Scientist: The target is a type II toxin-antitoxin system RelE/ParE family toxin from Methylosinus, possibly just one domain of it: MVSPRNRHNEARCADRAPQQENRPLNVPVLWQDQAIADLDRILDYIERESPQGALTMARAIREGADVLLSEYSKIGRRGRVAGTRELVITRTPFVLVYRLRRSPQRVEILRLLHGAQKWPSEKKRR

The starting design is a 65-residue minibinder: MSELEKEAIKIIKESLKFPGIDLSDEELAKYKMREYKLSNGNLLFVLYKGPKDDPEVYYAILPKQ

Predicted complex (target, then binder):
Amino acid sequence: MVSPRNRHNEARCADRAPQQENRPLNVPVLWQDQAIADLDRILDYIERESPQGALTMARAIREGADVLLSEYSKIGRRGRVAGTRELVITRTPFVLVYRLRRSPQRVEILRLLHGAQKWPSEKKRR
Amino acid sequence: MSELEKEAIKIIKESLKFPGIDLSDEELAKYKMREYKLSNGNLLFVLYKGPKDDPEVYYAILPKQ
């Protein structure tokens, strides 16, 4: 006989809220491959100095992307690349680069960058 | 200004240190603030100014009370 965990203890699947309402309140947030790689690289770097710092950072980034942008997708400023938007993750030096898509409506996380990092890189000089 | 609003401003100022932006009290007076509730129960504070089609926006998220 295993005691159930508290009902608020489980991470929920990001694709749907289990509400009785049939009107979704949130826009899905989809991490693109490069953004996942960016996140992994950043968290690995931080973890070498502080495993607890990496955990704190991961929570801040996920809350900004998966909760905030799902509910307030236009809160980021217009990005340096046309068609993108940028969200500063508070309490961190990081910026999410994302775009809003339609058909279906969704947020696509494109990159996770350090705030001073140039993007896109301007290395192509003929 | 409530204690939660003061905490939100503190978070915003700390976050702006990374890009090197300093919001003085005089500059802060130019912004308006609104509070929202996120689906996870946390509080979202939005600090904004400027034209409706391109506002300067800062935000902080505080734990639910």

How does it sit?

Colleague: All structures and binding effects here are inferred by computation, not observed. The binder's first helix lies along a target loop: E7 and E14 form salt bridges with the target's R91, while I11, S15 and F18 rest against the stretch from T90 to P93. The binder's strands present Y36, L38, L44, Y59 and I61 to a largely hydrophobic surface that includes the target's V67, L68, Y72 and I75. At the edge, binder S39 hydrogen-bonds to target E71, and binder N40 and N42 to target E63.

Scientist: With that design as the reference, does S39L leave binding intact?

Colleague: Yes, it is predicted to be essentially untouched, so the reference stays. Leucine in this binder loop loses serine's side-chain hydrogen bond to the target's E71, but keeps the backbone one and lies against N26 and E71. The binder shifts, giving up hydrogen bonds to the target's E63 and gaining a salt bridge to R77. The gains and losses may cancel.

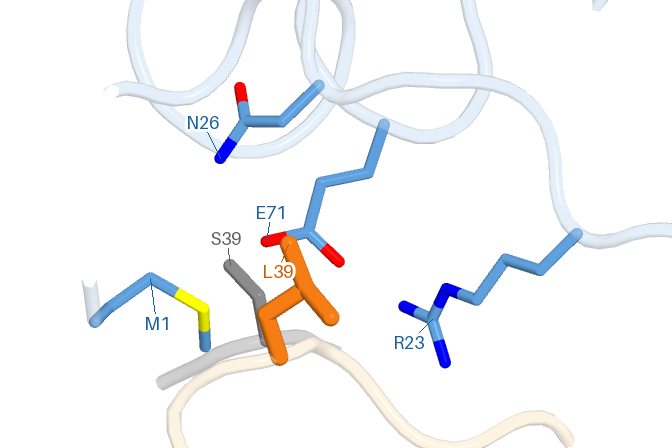
S39L near target N26 and E71, with the old side chain gray, the new one orange and target residues blue. Throughout, dashed lines are the polar contacts of just the one model drawn; the text counts only contacts that most of the models share.

Scientist: Would S39A+A60G bind less well than the reference?

Colleague: Yes, less well in the prediction. Alanine keeps only the backbone bond to the target's E71, without leucine's added packing. Position 60, in the third strand, only grazes target T90 either way, but glycine may loosen that strand, and neighboring I61 leaves target L68 as the binder moves. Either replacement could be responsible.

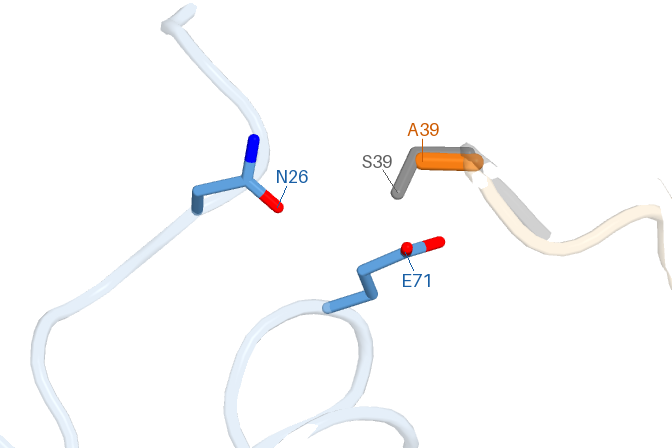
S39A beside the target's N26 and E71.

Scientist: With I11Q+L38Q, would the binder hold on more firmly?

Colleague: No, the expected hold is weaker. In the helix, Q11 still lies against the target's R91 and adds a hydrogen bond to T90. In the first strand, Q38 only brushes the target, where leucine nestled against V67 and Y72. Hydrogen bonds to target E63 and V88 also go. A polar amide probably suits that greasy patch poorly, though this step cannot separate the replacements.

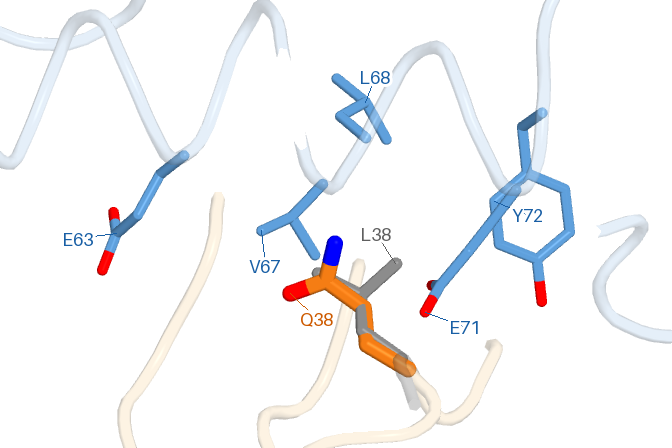
L38Q with the target's V67, L68, E71 and Y72.

Scientist: Were the binder to carry L44F+D53N, how would it fare?

Colleague: Far worse than the reference, by prediction. F44, in the second strand, meets the same target residues as leucine: L68, Y72 and I75. But binder L38 loses target V67 and I61 loses L68, so the larger ring may be crowding its neighbors. D53N also removes a loop charge that lay loosely near the target's R78, and may share the blame.

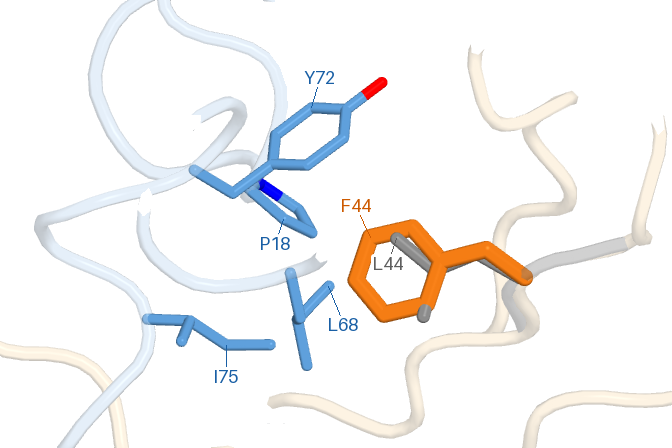
L44F among the target's L68, Y72 and I75.

Scientist: How does P19M+Y58L change affinity?

Colleague: It probably raises it, according to the model, and this becomes the reference. Proline at 19, in the helix, had no lasting contact, whereas methionine reaches the target's V88, P93 and V95. A flexible, nonpolar side chain suits such a patch. Position 58, in the third strand, makes no consistent contact before or after. That makes M19 the more visible explanation, although it is not tested alone.

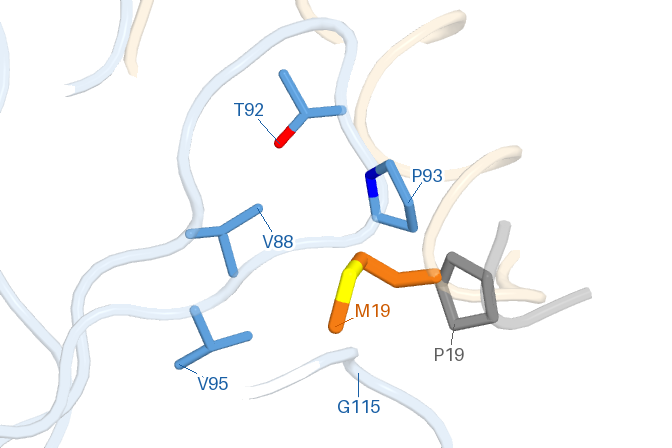
P19M with the target's V88, P93 and V95.

Scientist: Does D54F+Y59R leave binding intact?

Colleague: No, predicted binding is severely impaired, and the model finds no reliable placement for the binder, so only the old contacts can be read. Loop residue D54 formed a salt bridge with the target's R78. Y59 lay against target L68, I75, L87 and T90 and hydrogen-bonded to the backbone of V88. Removing an ion pair while putting a charge into a hydrophobic site plausibly hurts on both counts.

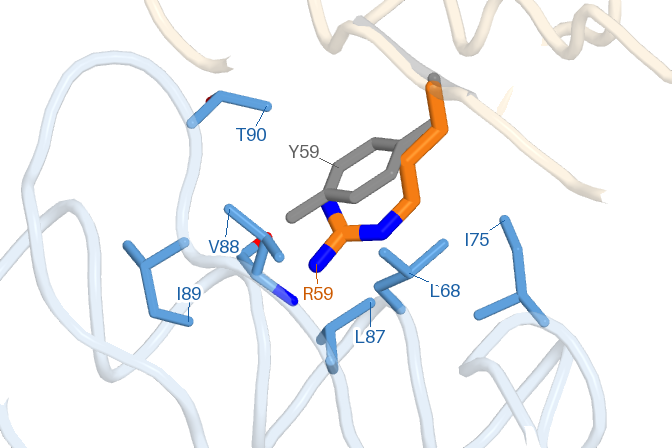
Y59R laid onto the earlier pose, near the target's L68, I75, L87 and T90.

Scientist: Would the F18M variant bind less well?

Colleague: No, it is expected to bind about as well, and is not kept. Methionine at this helix position still covers the target's R91 and T92 but lets go of P93, while binder Y59 regains a hydrogen bond to the backbone of T90. An aromatic ring seems unnecessary here.

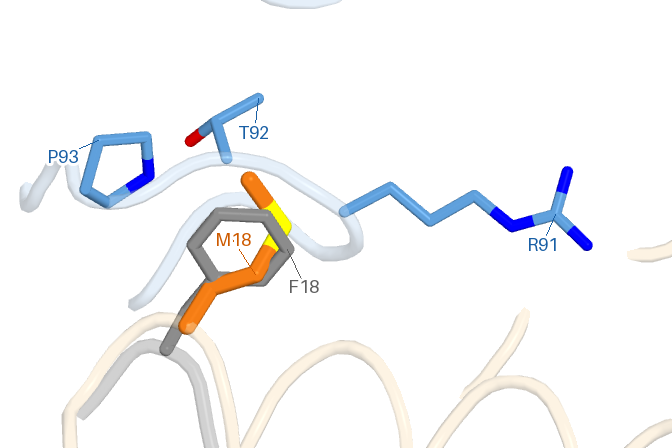
F18M against the target's R91, T92 and P93.

Scientist: Would F18M+R34A give a firmer hold?

Colleague: Yes, a firmer one is predicted, and both replacements enter the reference. M18 makes the same contacts as in the previous step. Alanine at 34, in the first strand, gives up arginine's salt bridge with the target's D15, and the pose changes. Since F18M alone was neutral, the gain points to R34A, at least alongside M18. Perhaps the long arginine held the binder in a less favorable position.

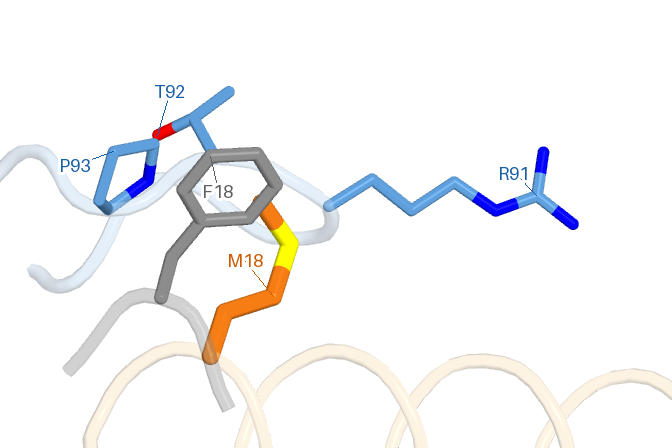
F18M beside the target's R91, T92 and P93.

Scientist: How would a binder carrying E14R+V57T fare?

Colleague: Likely worse than the reference, the model says. Helix residue E14 by now only skims the target's R91, and arginine makes no stable contact, possibly because like charges repel. In the third strand, T57 trades valine's packing on target M1 for a hydrogen bond to the backbone of I75, and the binder moves. That new bond is not enough to rescue the pair.

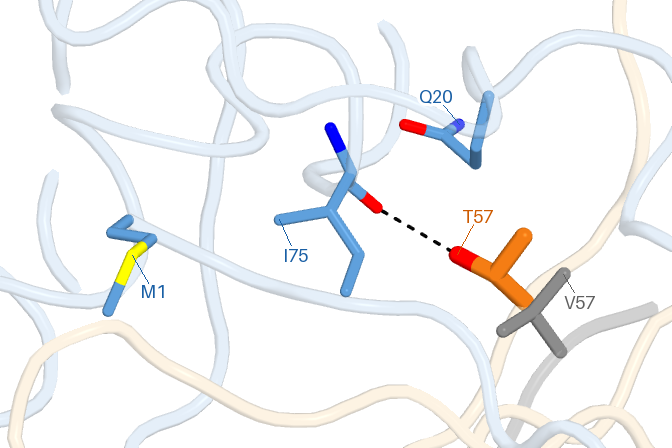
V57T with the target's M1, Q20 and I75.

Scientist: What does Y36I+Y48I do to affinity?

Colleague: The prediction is a large drop. I36, in the first strand, still rests on the target's Y72, as tyrosine did, and position 48, in the second, has no persistent contact in either form. The binder does shift, but these contacts do not explain the loss.

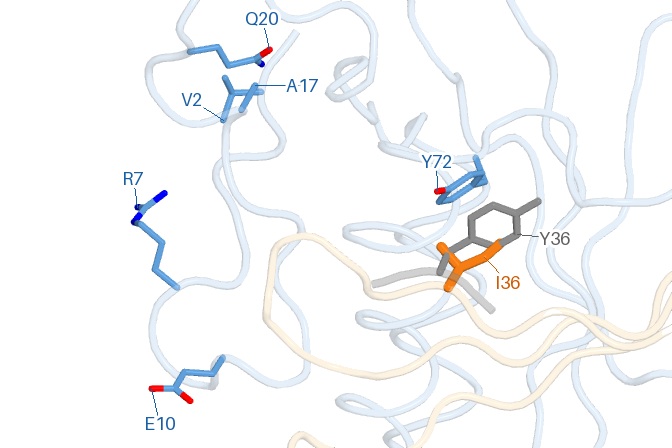
Y36I near the target's A17, Q20 and Y72.

Scientist: Does binding survive K52R?

Colleague: Yes, modelled binding is about the same, so the reference stands. This loop lysine had no regular partner, and arginine keeps the charge while merely grazing the target's P18. The pose adjusts, bringing binder Y48 against target R16 and the backbone of D15, with no evident net benefit.

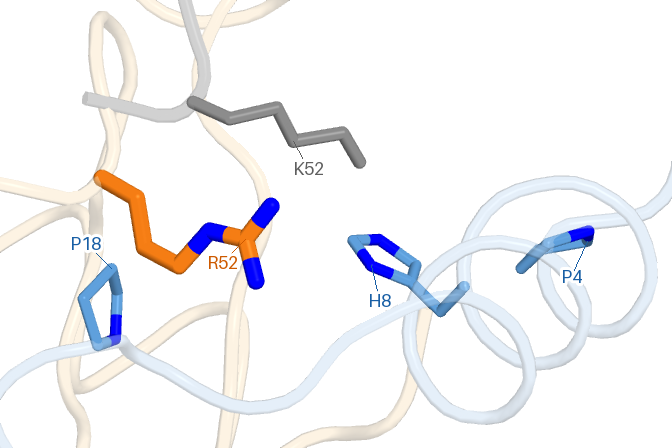
K52R with the target's P4, H8 and P18.

Scientist: Would K32F+I61V bind less well than the reference?

Colleague: Yes, the model expects weaker binding. Lysine at 32, in the first strand, had no real contact, and phenylalanine only brushes the target's R7. Shortening I61 in the third strand swaps a faint touch on target L68 for one on E63 as the binder shifts. An exposed ring or poorer packing could be costly, but these marginal contacts settle little.

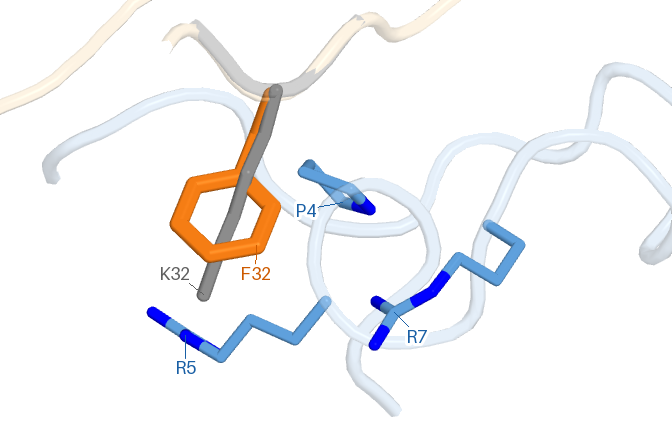
K32F near the target's P4, R5 and R7.

Scientist: Would the binder grip more firmly with L44W+V46I?

Colleague: No, far less firmly by prediction. Tryptophan keeps the target's L68 but loses Y72 and I75, and I46, in the same strand, loses valine's light touch on I75. The binder moves, and its Y59 also comes off I75. The bulky indole may not fit leucine's space, although V46I could contribute.

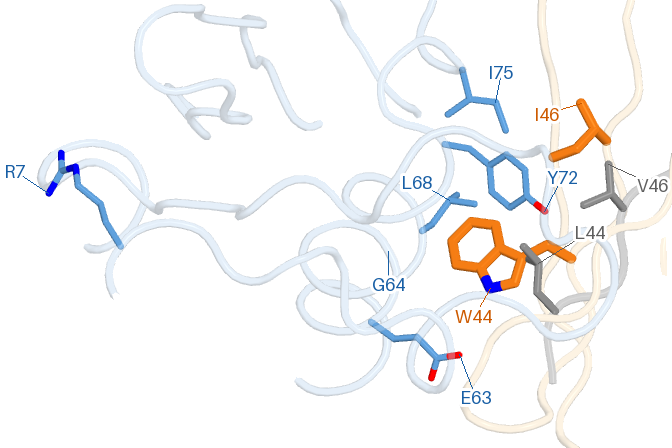
L44W+V46I with the target's L68, Y72 and I75.

Scientist: Were the binder to carry Y36G, how would it do?

Colleague: Likely better in the model, and it becomes the reference. Glycine gives up nearly all of tyrosine's contact with the target's Y72, and the binder resettles. Its D53 gains a salt bridge with target R78, D54 bonds to that residue's backbone, and L38 moves from V67 to E71. The hydrogen bonds from binder N40 and N42 to target E63 disappear. Removing the side chain may allow a better seating, which the still bulky isoleucine tried earlier might not.

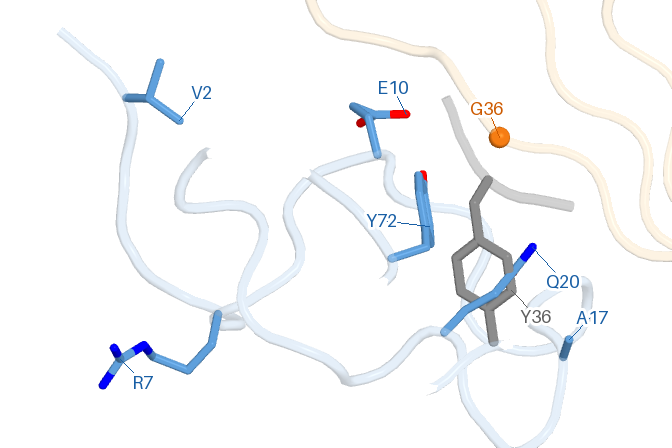
Y36G near the target's A17, Q20 and Y72.

Scientist: How does L44W by itself change affinity?

Colleague: It lowers the predicted affinity sharply. Leucine now sits against the target's L68 and Y72, whereas tryptophan meets Y72 and I75 and leaves L68. Binder Y59 loses target I89, and D54 loses its bond to the R78 backbone. Here the replacement is isolated, which strengthens the inference that this site does not suit a large ring.

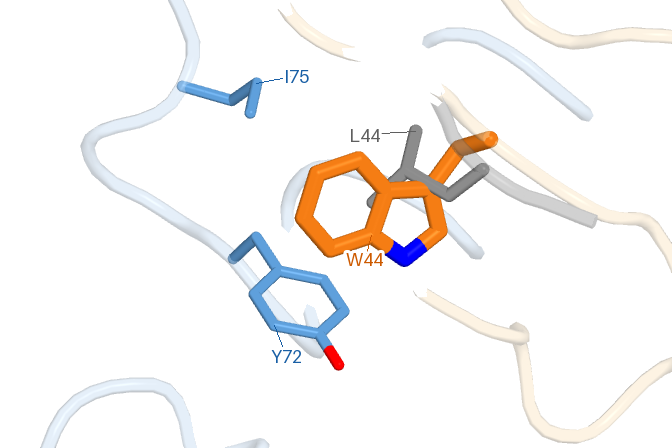
L44W beside the target's Y72 and I75.

Scientist: Does L44A+Y48F leave binding intact?

Colleague: No, computed binding is much weaker. Alanine no longer reaches the target's L68 and Y72. Y48 had come to rest on target A17 and P18, and phenylalanine, lacking its hydroxyl, does not stay there as the pose shifts. Both losses may matter, but together with the aromatic variants, this suggests position 44 needs a side chain of about leucine's size.

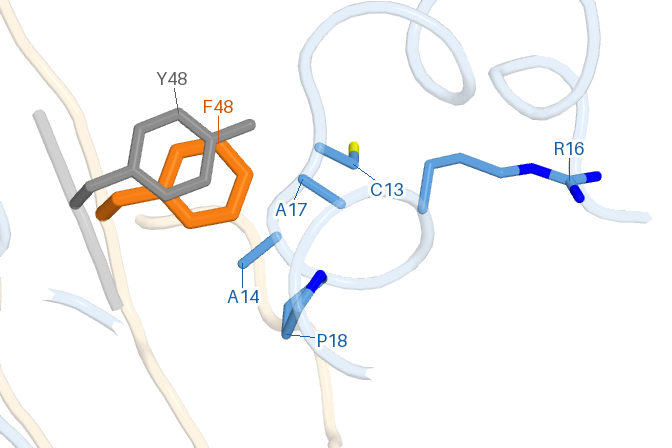
Y48F with the target's R16, A17 and P18.

Scientist: Which design comes out best overall?

Colleague: The one carrying F18M+P19M+R34A+Y36G+Y58L, predicted to bind far better than the start, with a confidently modelled interface: MSELEKEAIKIIKESLKMMGIDLSDEELAKYKMAEGKLSNGNLLFVLYKGPKDDPEVLYAILPKQ

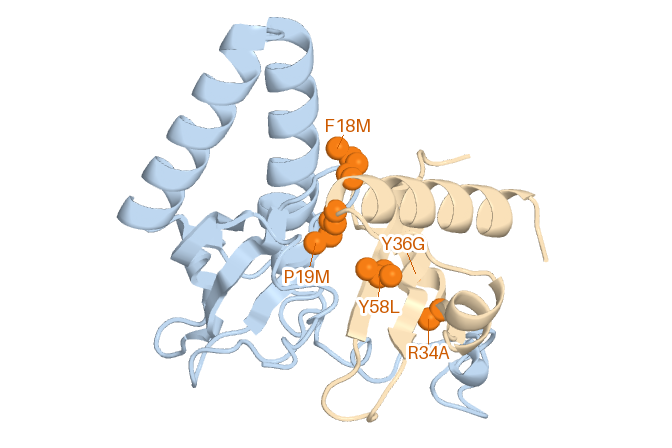
The final complex, with the target pale blue, the binder pale orange and side chains that differ from the start as orange spheres.

Scientist: So what does this target want from a binder?

Colleague: The predictions favor a well-fitted hydrophobic center, with binder L44 on the target's L68 and Y72, L38 beside it, and Y59 lying across target L68, L87, I89 and T90 while bonding to the T90 backbone. Along the helix, they favor nonpolar side chains at 11, 18 and 19, covering the target's R91 to P93. Binder M19, I21 and L58 extend that surface to target W119.

At the edges, the favored design places acidic D53 and D54 by the target's R78 and Y48 on A17 and P18, with small residues at 34 and 36, even at the price of a salt bridge or some packing. The clearest thing to avoid is tryptophan at 44. Phenylalanine or alanine there, glutamine at 38, and arginine at 14 or 59 also look unfavorable, though each appears only alongside another replacement.